Scientist: The target is a glutaredoxin domain-containing protein from Chloroflexota, with this sequence: MPLTLVMINRTSGCPQSTLARRILDDLGVDYVEQHYDVDPAVRERLLRWTGFLSIPTLYVADGDPAQPISPPEPITPGTSPRGIDRGSMLTEPSTDQLLAWLRKHGLTRASEWVLG

The starting binder is an antibody Fv: VH: EVQLQESGPSLVKPSQTLSLTCSVTGDSDSRLRQSWIRKFPGNKLEYMGYINLNGITYYHPSLKSRISITRDTSKNQYYLQLNSVTTEDTATYYCARGGLHYWGQGTSVTVSS VL: DIVLTQSPATLSVTPGDSVSLSCRASQSVDDRLHWYQQKSHESPRLLIKYATDLLSGIPSRFSGSGSGTDFTLSINSVETEDFGMYFCQQAKQKLYTFGGGTKLEIK

Computed backbone of the complex, before any changes:
Amino acid sequence: MPLTLVMINRTSGCPQSTLARRILDDLGVDYVEQHYDVDPAVRERLLRWTGFLSIPTLYVADGDPAQPISPPEPITPGTSPRGIDRGSMLTEPSTDQLLAWLRKHGLTRASEWVLG
Amino acid sequence: EVQLQESGPSLVKPSQTLSLTCSVTGDSDSRLRQSWIRKFPGNKLEYMGYINLNGITYYHPSLKSRISITRDTSKNQYYLQLNSVTTEDTATYYCARGGLHYWGQGTSVTVSS
Amino acid sequence: DIVLTQSPATLSVTPGDSVSLSCRASQSVDDRLHWYQQKSHESPRLLIKYATDLLSGIPSRFSGSGSGTDFTLSINSVETEDFGMYFCQQAKQKLYTFGGGTKLEIK
């Protein structure tokens, strides 16, 4: 099954979502963008997965863009999902965290983006 | 360093298929977006389409019935086929990688009887 | 399809002049607007990403501004090497589009 990268975002954007989008665009990695401020189902899933309205939240799917390829790995109750590699899902990553996670899923070779 | 080089015929007759190759060096990962762009006489650019990391293609609607973009990941090569060409397909053809950061030198193709 | 309209089509100037090139989008592209230079017999060269971000190695006399639908490329004190074609390109949609170009030529 080909992997689909999904990014949950907001239409009005924020600096962290803008950075993630620019990294994906520069690398030429295709993704599906979903907006929690427009789609209530996306908002509900985002809250369930992150405990907040934390964006950007990225995950890999293999058909239905509403379903990650695996449930995100659990995190300690009361802790933020920020920057934590949850297997199929990554929330509010740094540049290095995003590139490492993309490489792990075979979506890019991060060295190509930072070299040159 | 990523380098791209287009190759193929410089002259094609009307109604034939134009076939071009993009050879990519300095980057062995065939998973990045690879695009084809052409520049017409008169300096107009047209984004023809691309092939993504999964081998899925997206084509400009005006070309959809005639265009095919494929790849050979073992050779790090990307291919453009444009069927049923006319003189209006005369252009310089470029391949490009990622978000268009890397372009080939371009190859001039004339469609003439 | 997002249409990009560049104006003027041709700009004739003397080296040392300062110029501004316009790109207007038919609908908002946010900041996902890039500028390219193409000299005769060369491939396009990316100058500015995301409306304002100069690529490494591009002279500081080039600058970009704008967001949404109206964008400007400015060249402060044009040099002889700057003559050629300039194109804007939107990256809001998966299928990119380019503007019709502005030819910068010597007067």
């Amino acid at each position: 099954m080909p992997l689909t990268l999904v990014m949950i975002n907001r239409t009005s954007g924020c600096p962290q979502s803008t950075l993630a989008r620019r990294i994906l665009d520069d690398l030429g990695v295709d993704y599906v963008e979903q907006h929690y401020d427009v789609d209530p189902a996306v908002r509900e899933r985002l809250l369930r997965w992150t405990g907040f309205l934390s964006i950007p939240t990225l995950y890999v799917a293999d058909g239905d863009p509403a379903q990650p390829i695996s449930p995100p790995e659990p995190i300690t109750p009361g802790t933020s999902p920020r920057g934590i590699d949850r297997g199929s899902m990554l929330t509010e990553p740094s540049t290095d965290q995003l590139l490492a996670w993309l490489r792990k899923h075979g979506l890019t070779r991060a060295s190509e983006w930072v070299l040159g | 360093e990523v380098q791209l080089q287009e190759s193929g015929p410089s002259l094609v007759k009307p109604s034939q298929t134009l076939s071009l190759t993009c050879s990519v060096t300095g980057d062995s990962d065939s998973r990045l977006r690879q695009s084809w762009i052409r520049k017409f006489p008169g300096n107009k650019l047209e984004y023809m389409g691309y092939i993504n990391l999964n081998g899925i293609t997206y084509y400009h609607p005006s070309l959809k019935s005639r265009i095919s973009i494929t790849r050979d990941t073992s050779k790090n090569q990307y291919y453009l086929q444009l069927n049923s060409v006319t003189t209006e397909d005369t252009a310089t053809y470029y391949c490009a990688r990622g978000g268009l950061h890397y372009w080939g030198q371009g190859t001039s193709v004339t469609v003439s009887s | 399809d997002i249409v990009l309209t560049q104006s003027p089509a041709t700009l004739s100037v003397t080296p040392g002049d300062s110029v501004s090139l316009s790109c207007r989008a038919s609908q908002s592209v946010d900041d996902r607007l890039h500028w390219y230079q193409q000299k005769s017999h060369e491939s396009p060269r990316l100058l500015i990403k995301y409306a304002t971000d100069l690529l490494s190695g591009i002279p500081s006399r080039f600058s970009g501004s704008g967001s949404g639908t109206d964008f400007t490329l400015s060249i402060n004190s044009v040099e002889t090497e700057d003559f050629g074609m300039y194109f804007c390109q939107q990256a809001k949609q998966k299928l990119y589009t380019f503007g019709g170009g502005t030819k910068l030529e010597i007067k």

How does it sit on the target?

Colleague: Every structure and outcome here is computed, and none has been checked by experiment. H: and L: mark the binder's heavy and light chains, numbered sequentially along each.

H:Arg33 forms a salt bridge with target Asp30, while H:Tyr50 and H:Asn52 hydrogen-bond to it. The light chain meets a charged helix, where L:Asp31 and L:Asp53 pair with target Arg22, L:Arg32 with target Asp25, and L:Lys49 with target Asp26. L:Tyr50 also rests on this helix.

Scientist: What happens with L:Tyr96 to Lys, in CDR-L3?

Colleague: Predicted binding is much weaker, so the edit is dropped. The tyrosine has no steady target contact, yet with lysine the binder cannot be placed reliably. The ring may support the loop or the pairing of the chains, but the contacts don't explain the loss.

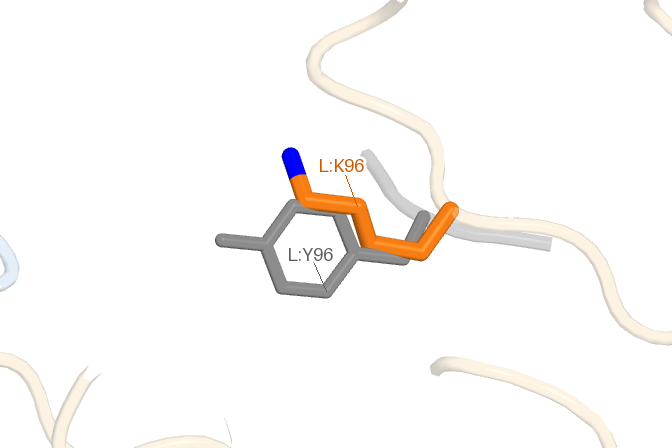
L:Tyr96 to Lys, with the old side chain gray and the new one orange; target residues, blue in close-ups, are too distant to appear here. In every panel, a dashed line is a polar contact in that particular model; a bond that most other predictions lack is treated as absent in the text.

Scientist: And H:Gly99 to Leu, in CDR-H3?

Colleague: It weakens predicted binding, and the starting design remains the parent sequence. Glycine grazes target Asp25 and Asp26, whereas leucine presses against Asp25, and L:Lys49 gains contact with target Gly116. Since extra packing doesn't help, the loop may need glycine's small size or flexibility.

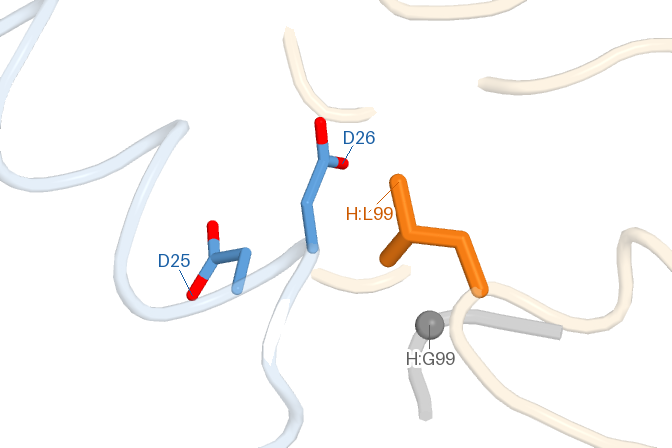
H:Gly99 to Leu, beside target Asp25 and Asp26.

Scientist: What about H:His101 to Asn together with L:Tyr50 to Gln?

Colleague: The pair is set aside, with far weaker predicted binding. H:His101, in CDR-H3, has no lasting target contact. L:Tyr50, in CDR-L2, lies against target Arg22 and hydrogen-bonds to its backbone and to target Asp26. Losing that ring is a plausible cause, but the variant has no dependable pose and neither edit is isolated.

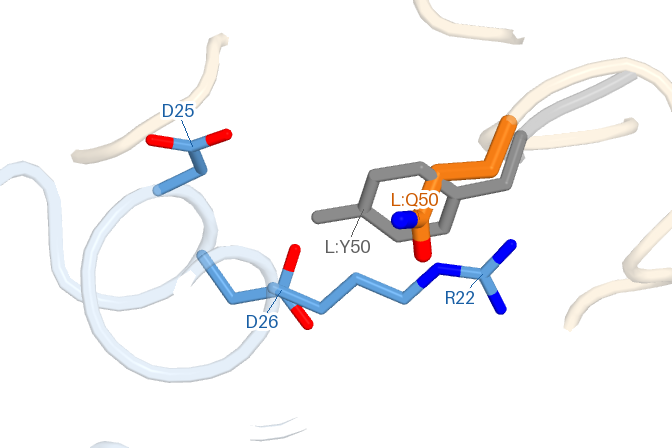
L:Tyr50 to Gln, laid onto the parent's pose near target Arg22, Asp25 and Asp26.

Scientist: How do H:Leu32 to Ile and L:Ala91 to Ile fare?

Colleague: Predicted binding is stronger, and both enter the parent sequence. In CDR-L3, L:Ile91 reaches target Asp25, where alanine makes no steady contact. In CDR-H1, leucine only brushes target Leu27, while isoleucine also brushes Gly28, Thr108 and Trp113. Next door, H:Arg33 gains a backbone-to-backbone hydrogen bond with target Gly28. Better filling, a better seated loop, or both could account for the gain.

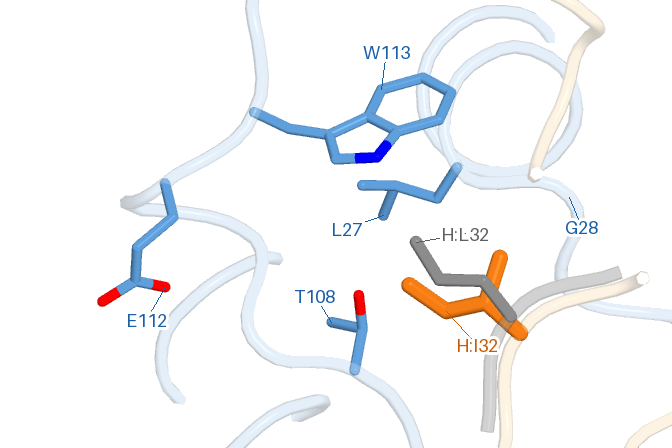
H:Leu32 to Ile, with target Leu27, Gly28, Thr108 and Trp113.

Scientist: The next step pairs L:Asp53 to Thr with L:Ile91 to Phe. What follows?

Colleague: Predicted binding is about the same, and neither is kept. In CDR-L2, threonine gives up the salt bridge to target Arg22, while phenylalanine still rests on target Asp25. The pose shifts: H:Arg31 leaves target Gly106 for Asp26 and Leu27, H:Asp29 loses target Arg109, and H:Ser30 meets target Ala110. The gains and losses may cancel.

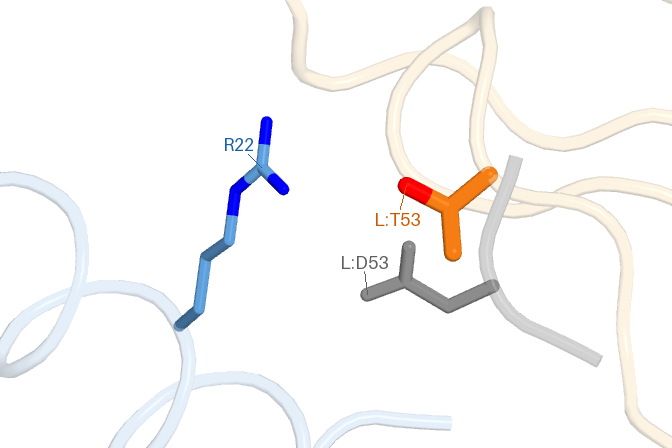
L:Asp53 to Thr, beside target Arg22.

Scientist: And H:Arg31 to Ile with H:Leu53 to Gln?

Colleague: This gives stronger predicted binding and becomes the parent sequence. In CDR-H2, leucine only skims target Asp30 and Leu107. Glutamine lies against target Val29 and Asp30 and hydrogen-bonds to the Asp30 backbone, which a leucine side chain cannot do. In CDR-H1, isoleucine trades arginine's packing and backbone hydrogen bond at target Gly106 for a light touch on Leu107. The glutamine looks useful, though this step cannot divide the credit.

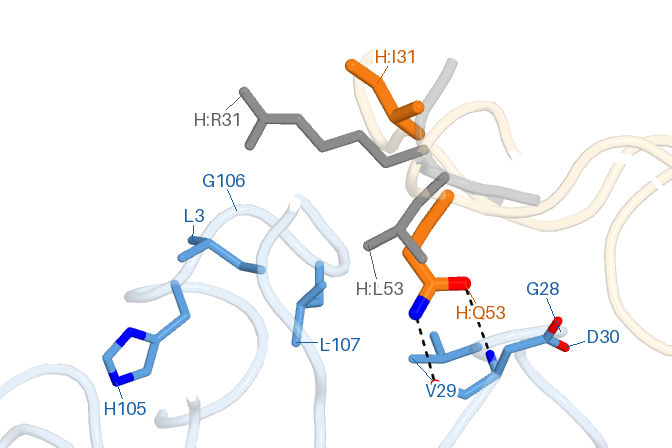
H:Leu53 to Gln and H:Arg31 to Ile, with target Val29, Asp30, Gly106 and Leu107.

Scientist: What comes of H:Tyr50 to Met and H:Tyr102 to Arg?

Colleague: Binding is predicted to be weaker, so both tyrosines stay. H:Tyr50, in CDR-H2, packs against target Asp30 and hydrogen-bonds to it, while methionine has no hydroxyl and hardly reaches it. In CDR-H3, arginine loses a faint contact with target Val114. The missing hydrogen bond seems the likelier cost, but either edit could contribute.

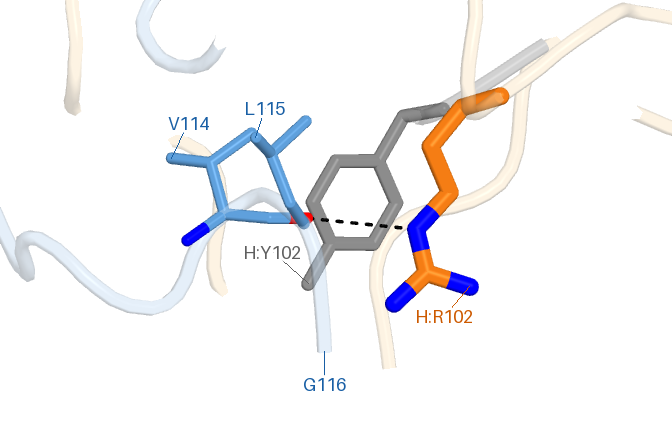
H:Tyr102 to Arg, near target Val114, Leu115 and Gly116.

Scientist: How about H:Arg33 to Thr with H:Tyr58 to Arg?

Colleague: Predicted binding weakens, and the parent sequence stands. Threonine still packs against target Gly28 and hydrogen-bonds to its backbone, but the salt bridge to target Asp30 is gone. In CDR-H2, H:Arg58 loses tyrosine's slight contact with that aspartate. The new positive charge apparently cannot stand in for the old one.

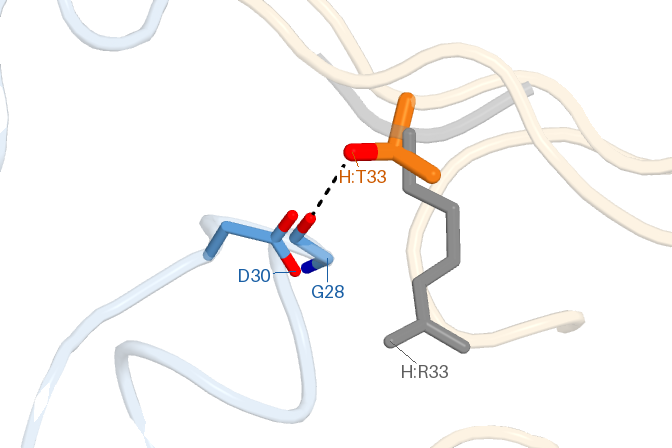
H:Arg33 to Thr, with target Gly28 and Asp30.

Scientist: What does L:Asp31 to Glu do in CDR-L1?

Colleague: It leaves predicted binding essentially unchanged and is not carried forward. Both acids form a salt bridge with target Arg22, and the longer glutamate adds packing against it. That suggests the charge pair tolerates either length.

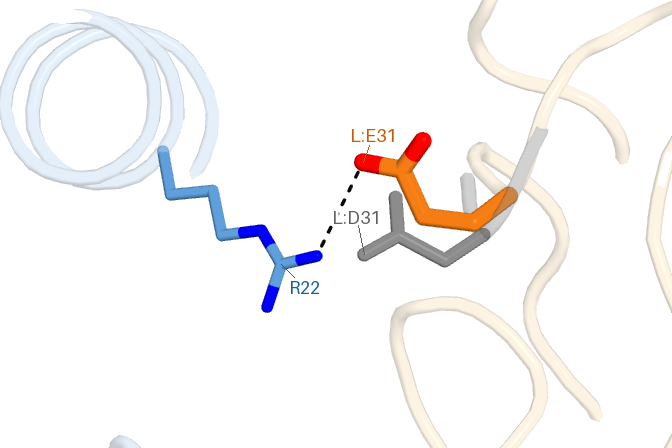
L:Asp31 to Glu, beside target Arg22.

Scientist: And H:Ser28 to Leu with H:Tyr58 to Thr?

Colleague: There is little difference in predicted binding, so the parent sequence holds. Neither serine nor leucine at that CDR-H1 position steadily engages the target, and threonine loses only a glancing contact with target Asp30. Both positions appear peripheral.

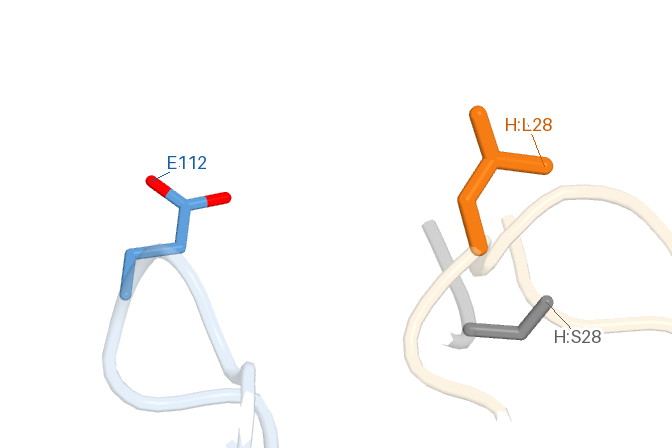
H:Ser28 to Leu, near target Glu112.

Scientist: What about L:Asp53 to Glu?

Colleague: Predicted binding stays about level, and aspartate is retained. Glutamate preserves the salt bridge to target Arg22, and L:Lys49 gains packing against target Asp26. Here too, either acid seems to serve.

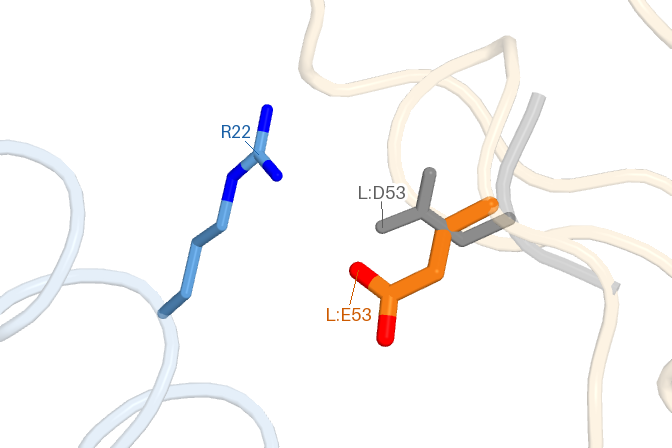
L:Asp53 to Glu, beside target Arg22.

Scientist: How does the design respond to H:Asp27 to His and L:Lys49 to Tyr?

Colleague: Its predicted binding is much weaker, and both are discarded. H:Asp27, in CDR-H1, only grazes target Glu112, whereas the framework residue L:Lys49 forms a salt bridge with target Asp26. A bulky neutral ring would remove that charge pair and might crowd the helix. With two edits and no trustworthy pose, this remains an inference.

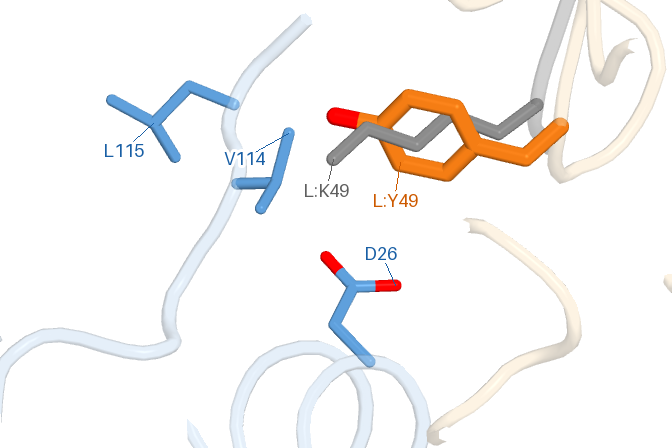
L:Lys49 to Tyr, laid onto the parent's pose near target Asp26, Val114 and Leu115.

Scientist: And H:Gln34 to Lys, in CDR-H1?

Colleague: Predicted binding strengthens, and lysine joins the parent sequence. Neither residue has a steady target contact. The change appears at H:Asp29, which now packs against target Thr108 and hydrogen-bonds to it and to the backbone of target Arg109. Lysine may therefore act indirectly, by altering how the loop sits.

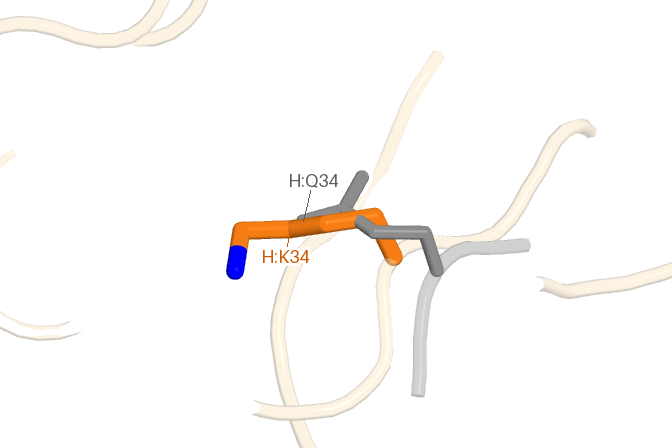
H:Gln34 to Lys, with no target residue close enough to draw.

Scientist: What happens with H:Asp29 to Tyr and H:Ile31 to Ser, in the same loop?

Colleague: They make predicted binding weaker and are not kept. Tyrosine lies against target Gly106, Thr108 and Arg109 but lacks aspartate's hydrogen bonds to Thr108 and the backbones of Arg109 and Ala110. H:Ile31 by now packs along target Leu107, Thr108 and Arg109. Serine keeps only the Leu107 packing, though it hydrogen-bonds to the target backbone from Gly106 to Thr108. H:Asp27 also comes near the like-charged target Glu112. The new bonds seemingly fail to repay these costs.

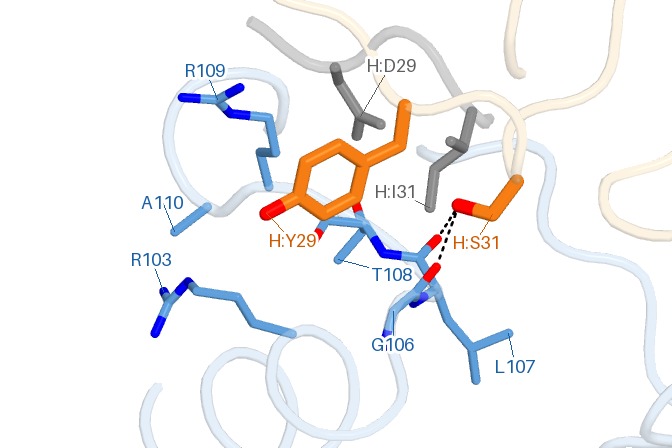
H:Asp29 to Tyr and H:Ile31 to Ser, along target Gly106 through Ala110.

Scientist: How about H:Ser28 to Thr with H:Ser30 to Pro?

Colleague: Predicted binding hardly moves, and both serines remain. Threonine loses a faint touch on target Arg109, while proline replaces a hydrogen bond to that arginine with packing. It looks like a roughly even exchange.

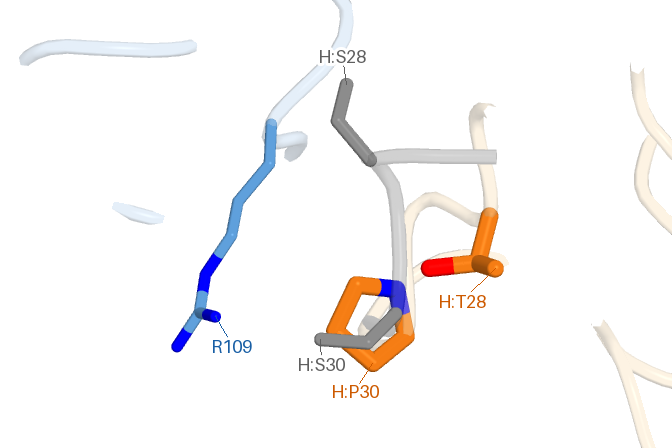
H:Ser30 to Pro and H:Ser28 to Thr, near target Arg109.

Scientist: What does H:Gln53 to Asn do?

Colleague: Predicted binding is weaker, so glutamine stays. The shorter amide rests on target Leu107, losing the packing at Val29 and Asp30 and the bond to the Asp30 backbone. H:Arg33 also loses its backbone bond to target Gly28, H:Ile32 loses its packing against target Thr108, and H:Ile56 replaces H:Asn54 against target Pro2. Taken with the earlier leucine, this suggests the position needs both reach and a polar tip.

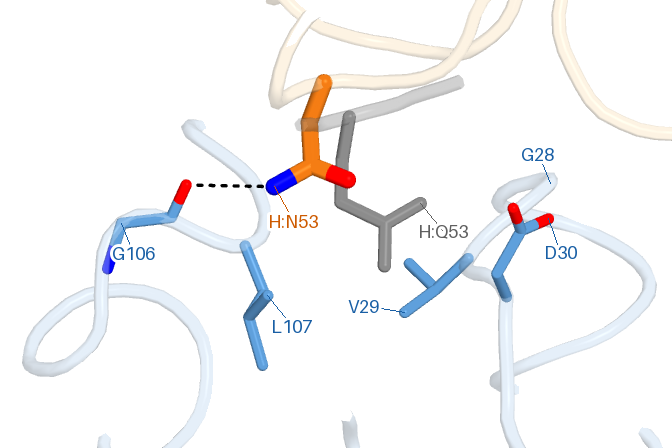
H:Gln53 to Asn, with target Gly28, Val29, Asp30 and Leu107.

Scientist: And H:Ser28 to Gly with L:Tyr50 to Glu?

Colleague: Far weaker binding is predicted, and the parent sequence is unchanged. The variant has no reliable pose. Serine only brushes target Arg109, while tyrosine packs and hydrogen-bonds at target Arg22 and Asp26. Glutamate might repel Asp26, but the variant with neutral glutamine also fares badly, so losing the tyrosine is the simpler reading. Both steps include a second edit, and glycine could loosen CDR-H1.

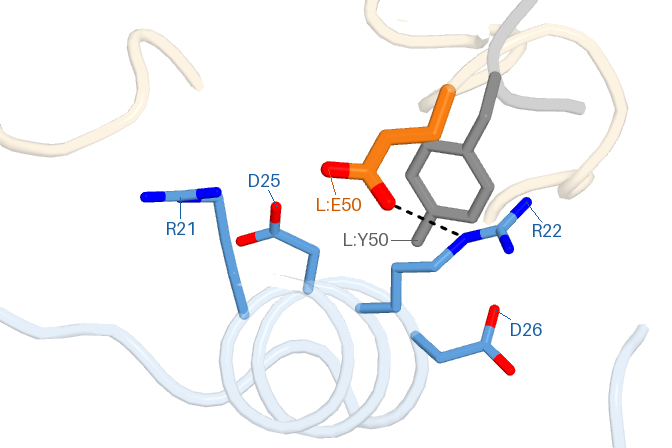
L:Tyr50 to Glu, laid onto the parent's pose near target Arg21, Arg22, Asp25 and Asp26.

Scientist: What about H:Gln53 to Arg with L:Asp31 to Phe?

Colleague: Predicted binding becomes much weaker, and neither is adopted. Phenylalanine cannot keep the salt bridge to target Arg22, and arginine may be too large for glutamine's place against target Val29 and Asp30. No credible pose emerges to show which matters more.

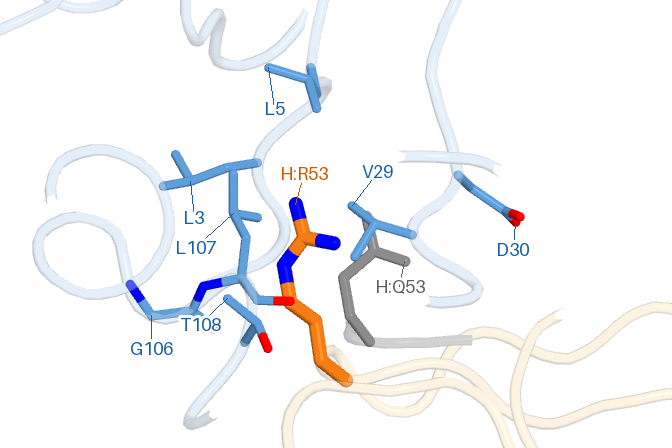
H:Gln53 to Arg, laid onto the parent's pose near target Leu3, Val29, Asp30 and Leu107.

Scientist: Which design comes out best overall?

Colleague: The one carrying H:Arg31 to Ile, H:Leu32 to Ile, H:Gln34 to Lys, H:Leu53 to Gln and L:Ala91 to Ile. Its predicted binding is much stronger than the starting design's, and its interface is modelled with confidence. Its sequence is: VH: EVQLQESGPSLVKPSQTLSLTCSVTGDSDSIIRKSWIRKFPGNKLEYMGYINQNGITYYHPSLKSRISITRDTSKNQYYLQLNSVTTEDTATYYCARGGLHYWGQGTSVTVSS VL: DIVLTQSPATLSVTPGDSVSLSCRASQSVDDRLHWYQQKSHESPRLLIKYATDLLSGIPSRFSGSGSGTDFTLSINSVETEDFGMYFCQQIKQKLYTFGGGTKLEIK

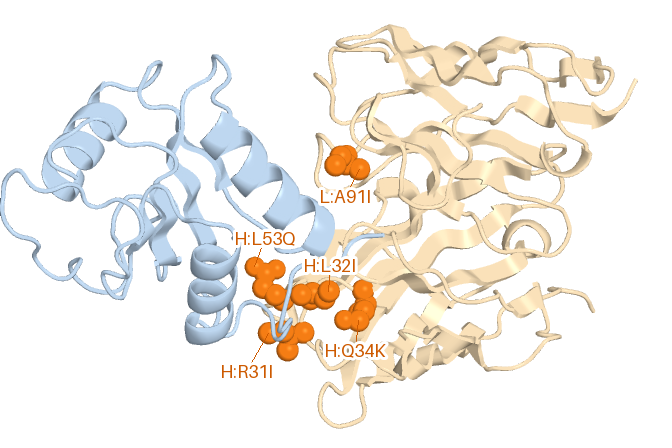
The whole final complex, with the target pale blue, the binder pale orange, and side chains that differ from the start as orange spheres.

Scientist: So what does this target want from a binder?

Colleague: Around target Asp30, the predictions favor a positive charge at H:Arg33, hydrogen-bond donors at H:Tyr50 and H:Asn52, and the long, neutral amide of H:Gln53 reaching the backbone.

On the helix, they favor matched charges: either acid at L:31 and L:53 for target Arg22, and L:Lys49 for target Asp26. The ring of L:Tyr50 spans both target residues, and a sizeable hydrophobic side chain at L:91 rests on target Asp25.

Along target Leu107 through Ala110, they favor the hydrogen bonds of H:Asp29 beside the packing of H:Ile31 and H:Ile32, with H:Lys34 apparently helping indirectly.

They argue against replacing either chain's Tyr50, removing the charge at H:33 or L:49, or combining arginine at H:53 with phenylalanine at L:31, though that evidence comes from paired edits. Single edits warn against asparagine at H:53, leucine at H:99 and lysine at L:96, even though the tyrosine there has no steady contact with the target.